Client: My target is a family IIB HAD hydrolase from Anaerofustis: MKSVKKILEAVHELQQRGKFISVGSGRLYVDAIKFARQLGCQNNFNIANGGLTIFKEGEEEVVAHFEENFYKRIVDILRYNNIPFVVMTSKYSGAFYDESSKEFVHKCKSINQDTLIDFVETDVRELKNVFKISSSYKNVDHIFLHREMERLHSDIRADIAGEYFIDLSPRGVSKWSGALRIAKEMGISTKEIIAVGDQENDMQIVGNVGLGIAMKNAVDKLKNVADVVLPYTNDEDGLYHLIHEYML

The starting minibinder has 67 residues: DDDAVIIRFEFGGKVYLLIIFLDDDDDDELIIIIEEDDDKLIVTIEYNGETIVLIIKDGEIEVRRVN

A model of the two together, with the target as the first chain:
């Protein structure tokens, strides 16, 4: 769990002034809710799974998921090739599996022993609103290299998760693209979003918001897409949309 | 993997989101000060030794020079 000791005072001050504070996390609800609770914003509108879900204490909603027929095709391909997997849908970041994936679930539990994920055996093919499929990356590498699978990979994004997992999610949904979509539903244009980051996986949001800021220690790829790179000077700002006034 | 703090605030009839991506370092230090003047909003962000000052005025966002 991420330490929030030094952040807590800043968040508390803003909450006392009536500002709405939320958290965003690339993690599942079961971990993201811990972060929200630490900041005292668990009953506010929060983001999990890199923007694929939104949540409050005790409830989670999927905002982007596989199209149903396409999902069933993925399941059929994985089963045909004897590739074990788990899937995630709209219920509490729980993971679902069929019997053929039991050994893989045992491994998932041993790797993630501090995670409170419920693993439920069911007919996964009939699940709806599935937003993530997780498998061992060595098995999915075999699938993605197979020529017959090339037709399908244009509709799938695959991401390595840690050293063992590969996660499949709908194409056109990046780690934080769901957050931008949620902002639009809240009536907040990307022009009114300010994002500050330092890592490569922040590139998609930092490069596409009204003001993207890269920290001094940010990786070069992020600096290349940011509007402002810290430390900021007037000489570096000749191409931005910003109007500068000196204020202390 | 990345966690973020998201602050929603209003000024000049618009709603803004400030998203600050946190790294995995246990010593993250964050200070956010929002001050409203008659015609502008000043947002000061201090994160891990770096300072950002934003001025929101007439629907535009300015970054104050740092030297």
């Amino acid at each position: 769990m991420k330490s929030v000791k030094k952040i807590l005072e800043a968040v508390h001050e803003l909450q006392q002034r009536g500002k709405f504070i939320s958290v965003g996390s690339g993690r599942l609800y079961v971990d993201a809710i811990k972060f929200a609770r630490q900041l005292g914003c668990q009953n506010n509108f929060n983001i999990a799974n890199g923007g694929l879900t939104i949540f409050k204490e005790g409830e989670e909603e999927v905002v982007a998921h596989f199209e149903e027929n396409f999902y069933k095709r993925i399941v059929d391909i994985l089963r045909y090739n004897n590739i074990p997997f788990v899937v995630m849908t709209s219920k509490y970041s729980g993971a679902f599996y069929d019997e053929s994936s039991k050994e893989f679930v045992h491994k998932c539990k041993s790797i993630n022993q501090d995670t409170l994920i419920d693993f439920v055996e069911t007919d996964v093919r009939e699940l709806k609103n599935v937003f993530k499929i997780s498998s061992s990356y060595k098995n999915v590498d075999h699938i993605f290299l197979h020529r017959e699978m090339e037709r399908l990979h244009s509709d799938i994004r695959a991401d390595i998760a840690g050293e063992y997992f590969i996660d499949l999610s709908p194409r056109g949904v990046s780690k934080w693209s769901g957050a931008l979509r949620i902002a639009k539903e809240m009536g907040i244009s990307t022009k009114e979003i300010i994002a500050v980051g330092d890592q490569e996986n922040d590139m998609q949001i930092v490069g596409n918001v009204g003001l993207g800021i890269a920290m001094k220690n940010a990786v070069d790829k992020l600096k290349n897409v940011a509007d402002v790179v810290l430390p900021y000077t007037n000489d570096e700002d000749g191409l931005y949309h910003l109007i500068h006034e000196y204020m202390l | 993997d990345d966690d973020a703090v998201i602050i929603r605030f209003e000024f000049g009839g618009k709603v803004y989101l400030l998203i600050i991506f946190l790294d995995d370092d246990d010593d993250d230090e964050l200070i956010i000060i929002i001050e409203e003047d008659d015609d502008k909003l000043i947002v000061t962000i201090e994160y891990n030794g770096e300072t950002i000052v934003l001025i929101i005025k007439d629907g535009e966002i300015e970054v104050r020079r740092v030297n």

Where does it sit?

Consultant: Its first strand pairs with the target's backbone from Phe20 to Gly24, and its second from Glu192 to Val196. Later strands cover a hydrophobic surface including target Ile194, Ile213 and Leu230. All structures and binding outcomes here are computed predictions, not laboratory measurements.

Client: The first round tries Ala4Asn and Lys14Ala. Ala4 shares a backbone hydrogen bond with target Gly24, and Lys14 forms a salt bridge with target Glu192.

Consultant: Predicted binding is reduced, so the starting design remains the current lead. No reliable pose emerges. Asparagine may crowd the paired strands, and alanine cannot form the bridge.

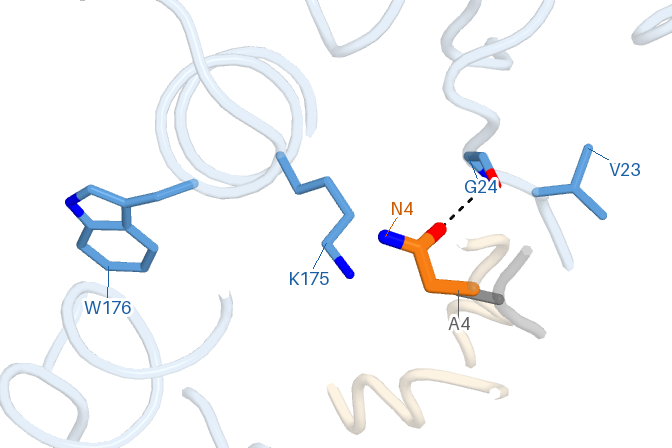
Ala4Asn beside target Gly24 and Trp176, with the old side chain gray, the new orange and target residues blue. These views use one predicted model apiece and draw its polar contacts as dashes; the discussion ignores those that don't recur across predictions.

Client: What about Ala4Gly, again opposite target Gly24, with Ile52Met? Ile52 rests against target Val196, Ile213 and Leu230.

Consultant: That reduces predicted binding and leaves the placement uncertain. Both replacements are more flexible and might loosen their strands.

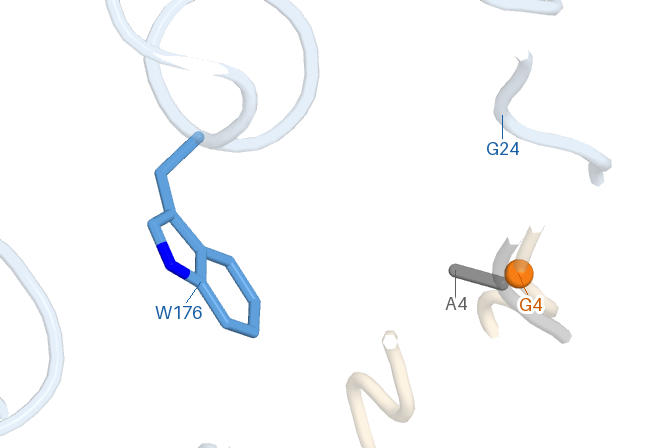
Ala4Gly beside target Gly24 and Trp176.

Client: And Asp23Leu with Glu60Phe? Asp23 hydrogen-bonds to target Lys2 but lies near the target's negative Asp198. Glu60 has no lasting contact.

Consultant: Predicted binding is reduced, with no dependable structure to explain why. Any relief of charge repulsion is apparently outweighed.

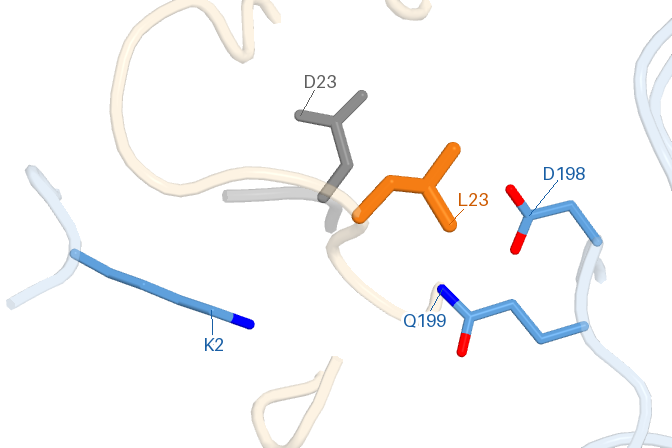
Asp23Leu near target Lys2 and Asp198.

Client: Next come Asp26Phe and Ile52Trp. Asp26 grazes target Ser3, while Ile52 sits on the patch around target Ile213.

Consultant: The pair reduces predicted binding, and the pose is unresolved. Since methionine also appears in a losing pair, that patch may prefer isoleucine's compact, branched shape.

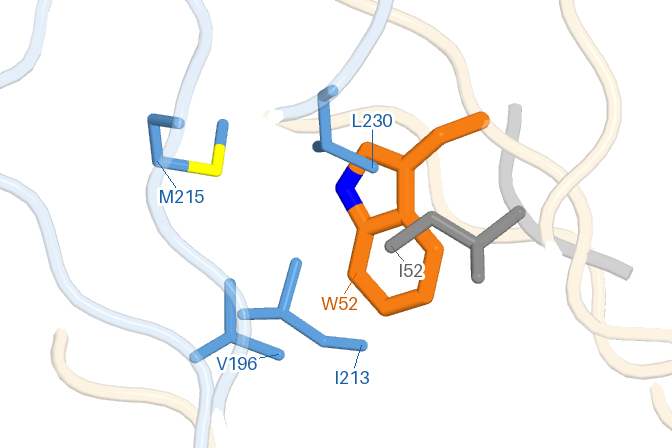
Ile52Trp against target Val196, Ile213 and Leu230.

Client: How about Asp3Ser and Arg64Phe? Asp3 hydrogen-bonds to target Ser25 and touches target Lys2 and Phe35. Arg64 brushes target Tyr232.

Consultant: Predicted binding is reduced. Ser3 makes only glancing contacts, and Phe64 none that persist. The binder shifts and loses its bridge to target Glu192, suggesting Asp3 helps position it.

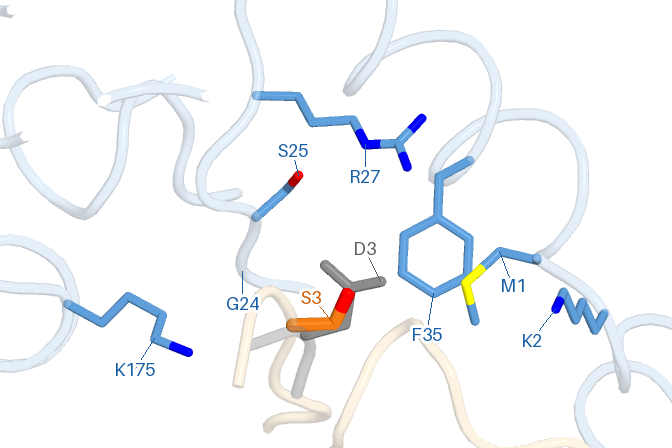
Asp3Ser near target Lys2, Ser25 and Phe35.

Client: What of Asp2Glu with Leu18Asp? Asp2 hydrogen-bonds to target Asn201 near the target's Asp202, and Leu18 leans on target Ile194.

Consultant: Predicted binding is sharply reduced, without a trustworthy pose. A charge against hydrophobic Ile194 is a plausible cause, and glutamate keeps position 2 negative near an acidic neighbor.

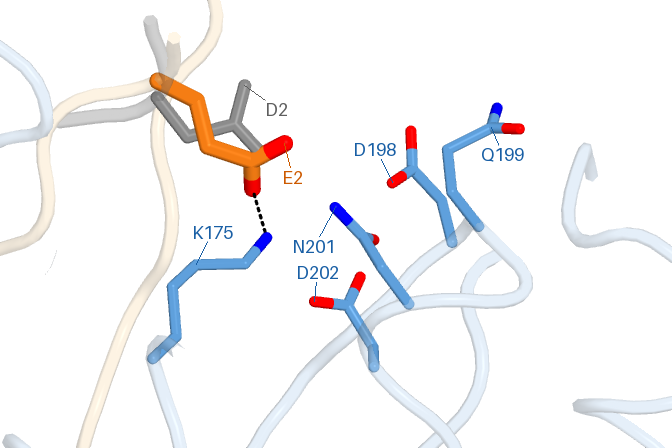
Asp2Glu near target Lys175, Asn201 and Asp202.

Client: And Leu22Glu with Glu62Gln? Leu22 contacts target Lys2 and Ile7, while Glu62 skims target Ile243.

Consultant: Here predicted binding is reduced. The placement is unclear, though losing leucine's nonpolar contact could be responsible.

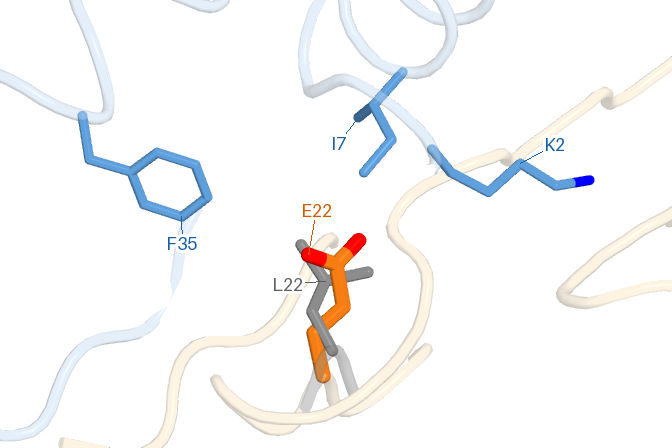
Leu22Glu near target Lys2, Ile7 and Phe35.

Client: Next are Asp2Asn and Asn48Lys. Asp2 sits by target Asn201 and Asp202, and Asn48 has no steady partner.

Consultant: Predicted binding is improved, making this the current lead. Asn2 hydrogen-bonds to target Lys175, while Lys48 forms a salt bridge with target Asp198 and touches target Met215. Removing a negative charge and adding a positive one probably suits this acidic region, though neither swap is tested alone.

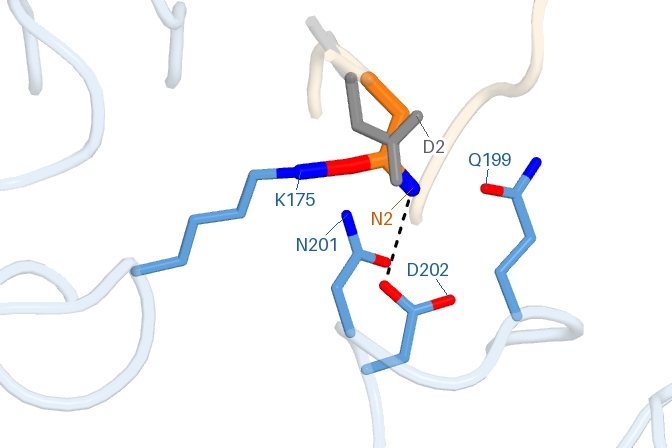
Asp2Asn near target Lys175, Asn201 and Asp202.

Client: On that background, what do Asp1Ser and Ile34Met do? Asp1 grazes target Arg27 and Lys175. Ile34 touches target Leu14 and has a backbone hydrogen bond with target Arg17.

Consultant: They improve predicted binding, and both carry forward. Ser1 gains a backbone hydrogen bond with target Asn201, while Met34 keeps the old contacts. Binder Asn2 now pairs with target Gly26, and binder Asp24 bridges to target Arg27. Shedding another negative charge may help the binder's tip settle.

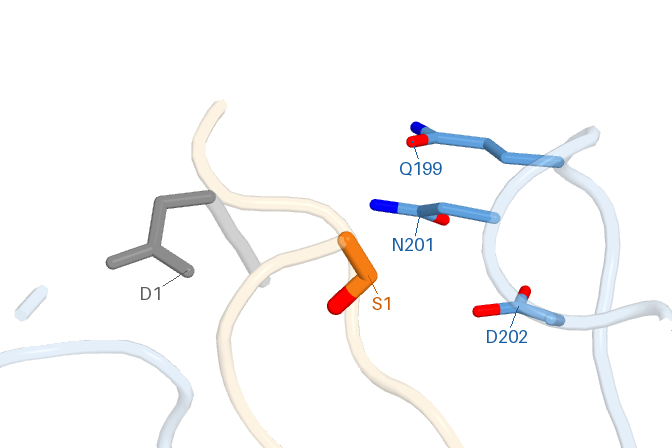
Asp1Ser near target Gln199, Asn201 and Asp202, with the old binder laid onto the new pose.

Client: Then Asp3Leu and Leu54Asp? Asp3 now engages target Ser25, Arg27 and Phe35, and Leu54 covers target Ile194.

Consultant: Predicted binding is greatly reduced, and no convincing pose remains. Leucine cannot replace aspartate's hydrogen bond or salt bridge, and burying a charge beside Ile194 is probably costly.

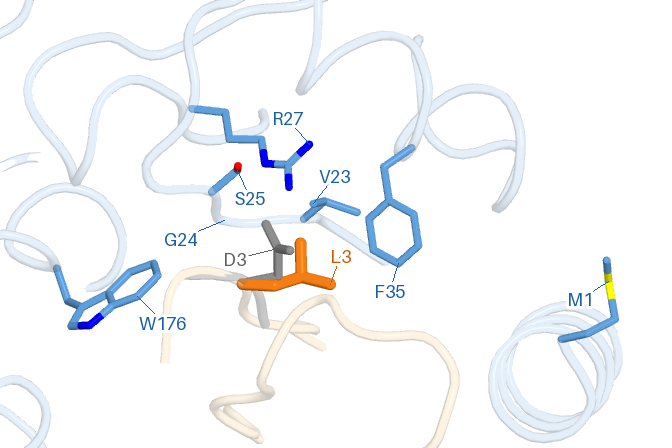
Asp3Leu near target Ser25, Arg27 and Phe35.

Client: What about Leu54Met at that same Ile194 contact, with Asp25Glu? Asp25 has no regular target partner.

Consultant: This reduces predicted binding. Met54 reaches both target Ile194 and Leu211, and Glu25 brushes target Ser3. However, binder Asp24 loses its bridge to target Arg27, which may outweigh the extra packing.

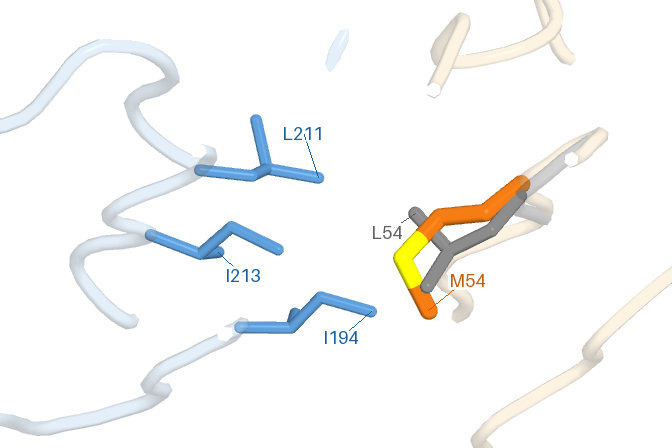
Leu54Met against target Ile194, Leu211 and Ile213.

Client: And Lys14Ile with Leu17Val? Lys14 bridges to target Glu192, and Leu17 nestles against target Ile188 and Ile193.

Consultant: Predicted binding is strongly reduced. The bridge disappears, and the shorter Val17 keeps its backbone pairing but misses Ile193. Either loss could matter, so strand pairing alone seems insufficient.

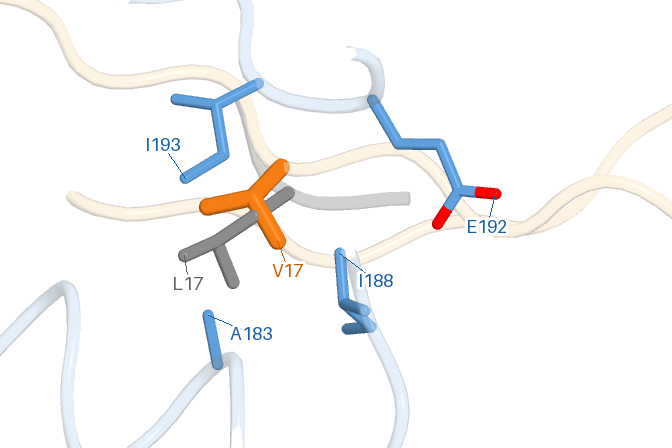
Leu17Val near target Ile188, Glu192 and Ile193.

Client: How do Val15Ala and Ile19Trp fare? Val15 touches target Ile188. Ile19 contacts target Ile193 and Ala195, pairing through its backbone with target Ile194 and Val196.

Consultant: Predicted binding is improved, and this becomes the current lead. Ala15 still touches Ile188. Trp19 keeps the pairing and Ala195, trading Ile193 for target Ile47, Ala179 and Ile205. Its large ring probably fills a hydrophobic pocket better, though Ala15 may contribute.

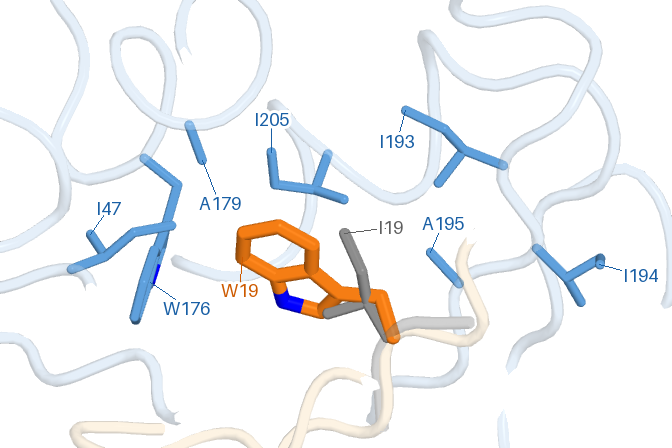
Ile19Trp among target Ile47, Ala179, Ala195 and Ile205.

Client: Next are Glu29Arg and Glu50Phe. Glu29 touches target Lys6, while Glu50 lies across target Met215, Lys216 and Leu230.

Consultant: They reduce predicted binding substantially. Arg29 still touches Lys6, Phe50 loses Leu230, and binder Val63 and Arg65 let go of target Tyr232. Both glutamates neighbor target lysines, so their negative charges may be useful.

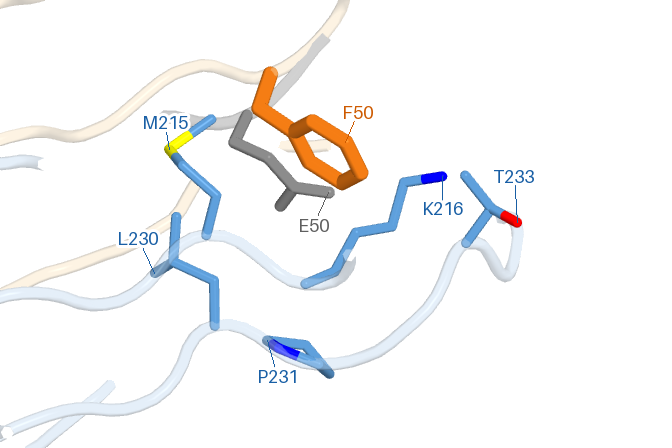
Glu50Phe near target Met215, Lys216 and Leu230.

Client: What about Lys14Arg and Glu50Lys, at the bridge to target Glu192 and the contact around target Lys216?

Consultant: Predicted binding is sharply reduced. Arg14 stays positive yet loses the bridge, suggesting geometry matters. Lys50 retains only target Met215, perhaps because Lys216 repels it.

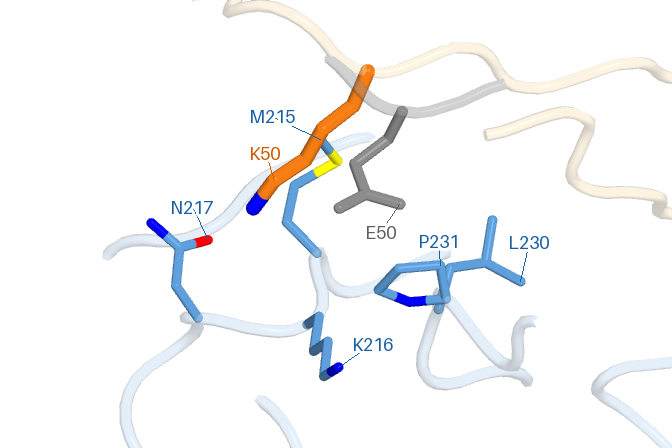
Glu50Lys near target Met215, Lys216 and Leu230.

Client: And Tyr16Phe with Phe21Tyr? Tyr16 rests on target Glu192. Phe21 pairs with target Val196 and contacts target Gly197, Asp202 and Ile205.

Consultant: Predicted binding is greatly reduced. Phe16 keeps its contact, but Tyr21 trades Ile205 for target Lys175, and binder Ser1 loses a hydrogen bond to Asp202. The added hydroxyl may fit poorly, although the one removed at position 16 could also matter.

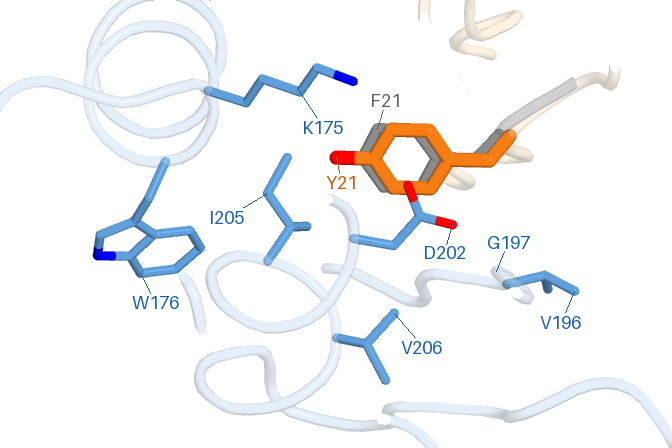
Phe21Tyr among target Lys175, Gly197, Asp202 and Ile205.

Client: What do Asn2Met and Glu50Arg do? Asn2 pairs with target Gly26, and Glu50 spans target Met215, Lys216 and Leu230.

Consultant: They strongly reduce predicted binding. Met2 keeps the pairing and touches target Lys175, but binder Arg50 and Ile52 both lose Leu230. Every Glu50 replacement loses that contact and the negative charge, implicating this position, though each comes with another swap.

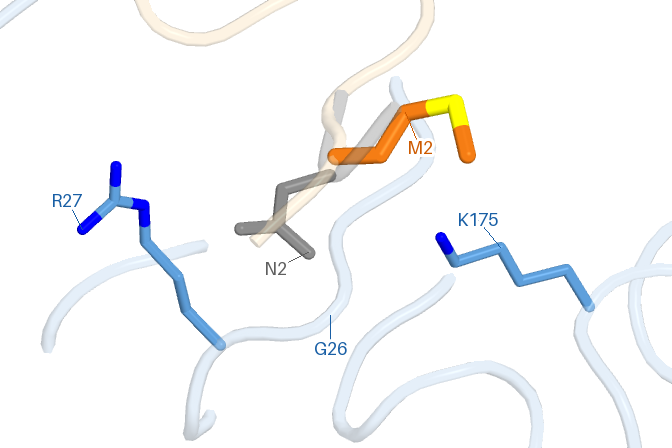
Asn2Met near target Gly26, Arg27 and Lys175.

Client: Which design is best overall?

Consultant: The one from round thirteen, carrying Asp1Ser, Asp2Asn, Val15Ala, Ile19Trp, Ile34Met and Asn48Lys. Its predicted binding is greatly improved over the start, and its interface is confidently modelled.

Its sequence is: SNDAVIIRFEFGGKAYLLWIFLDDDDDDELIIIMEEDDDKLIVTIEYKGETIVLIIKDGEIEVRRVN

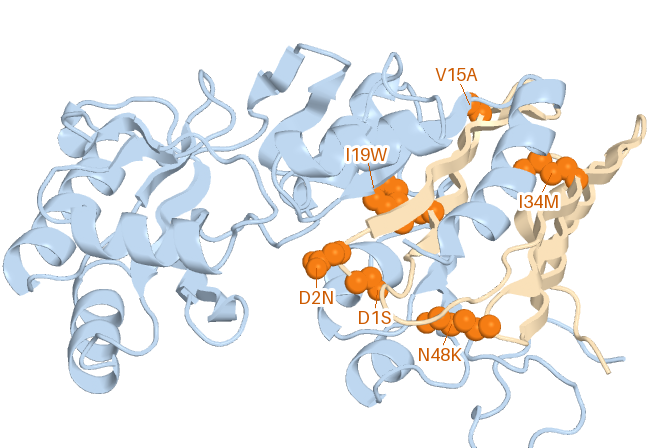
The final complex, with the target pale blue, the binder pale orange and side chains that differ from the start as orange spheres.

Client: So what does this target want from a binder?

Consultant: The predictions favor two strands paired with the target's backbone, supported by well-fitted hydrophobic side chains: small Ala4, leucines at 17, 18, 22 and 54, bulky Trp19, Phe21 and branched Ile52. Near target Asp198 and Asp202, they favor neutral polar residues at binder positions 1 and 2 and lysine at 48. They also favor keeping binder Asp3 by target Ser25, Lys14 by target Glu192, and Glu50 by target Lys216.

They disfavor acidic residues against target Ile194, a shorter side chain at binder position 17, a hydroxyl at 21 and positive charge at 50. Because every round combines two swaps, each single-position preference remains an inference.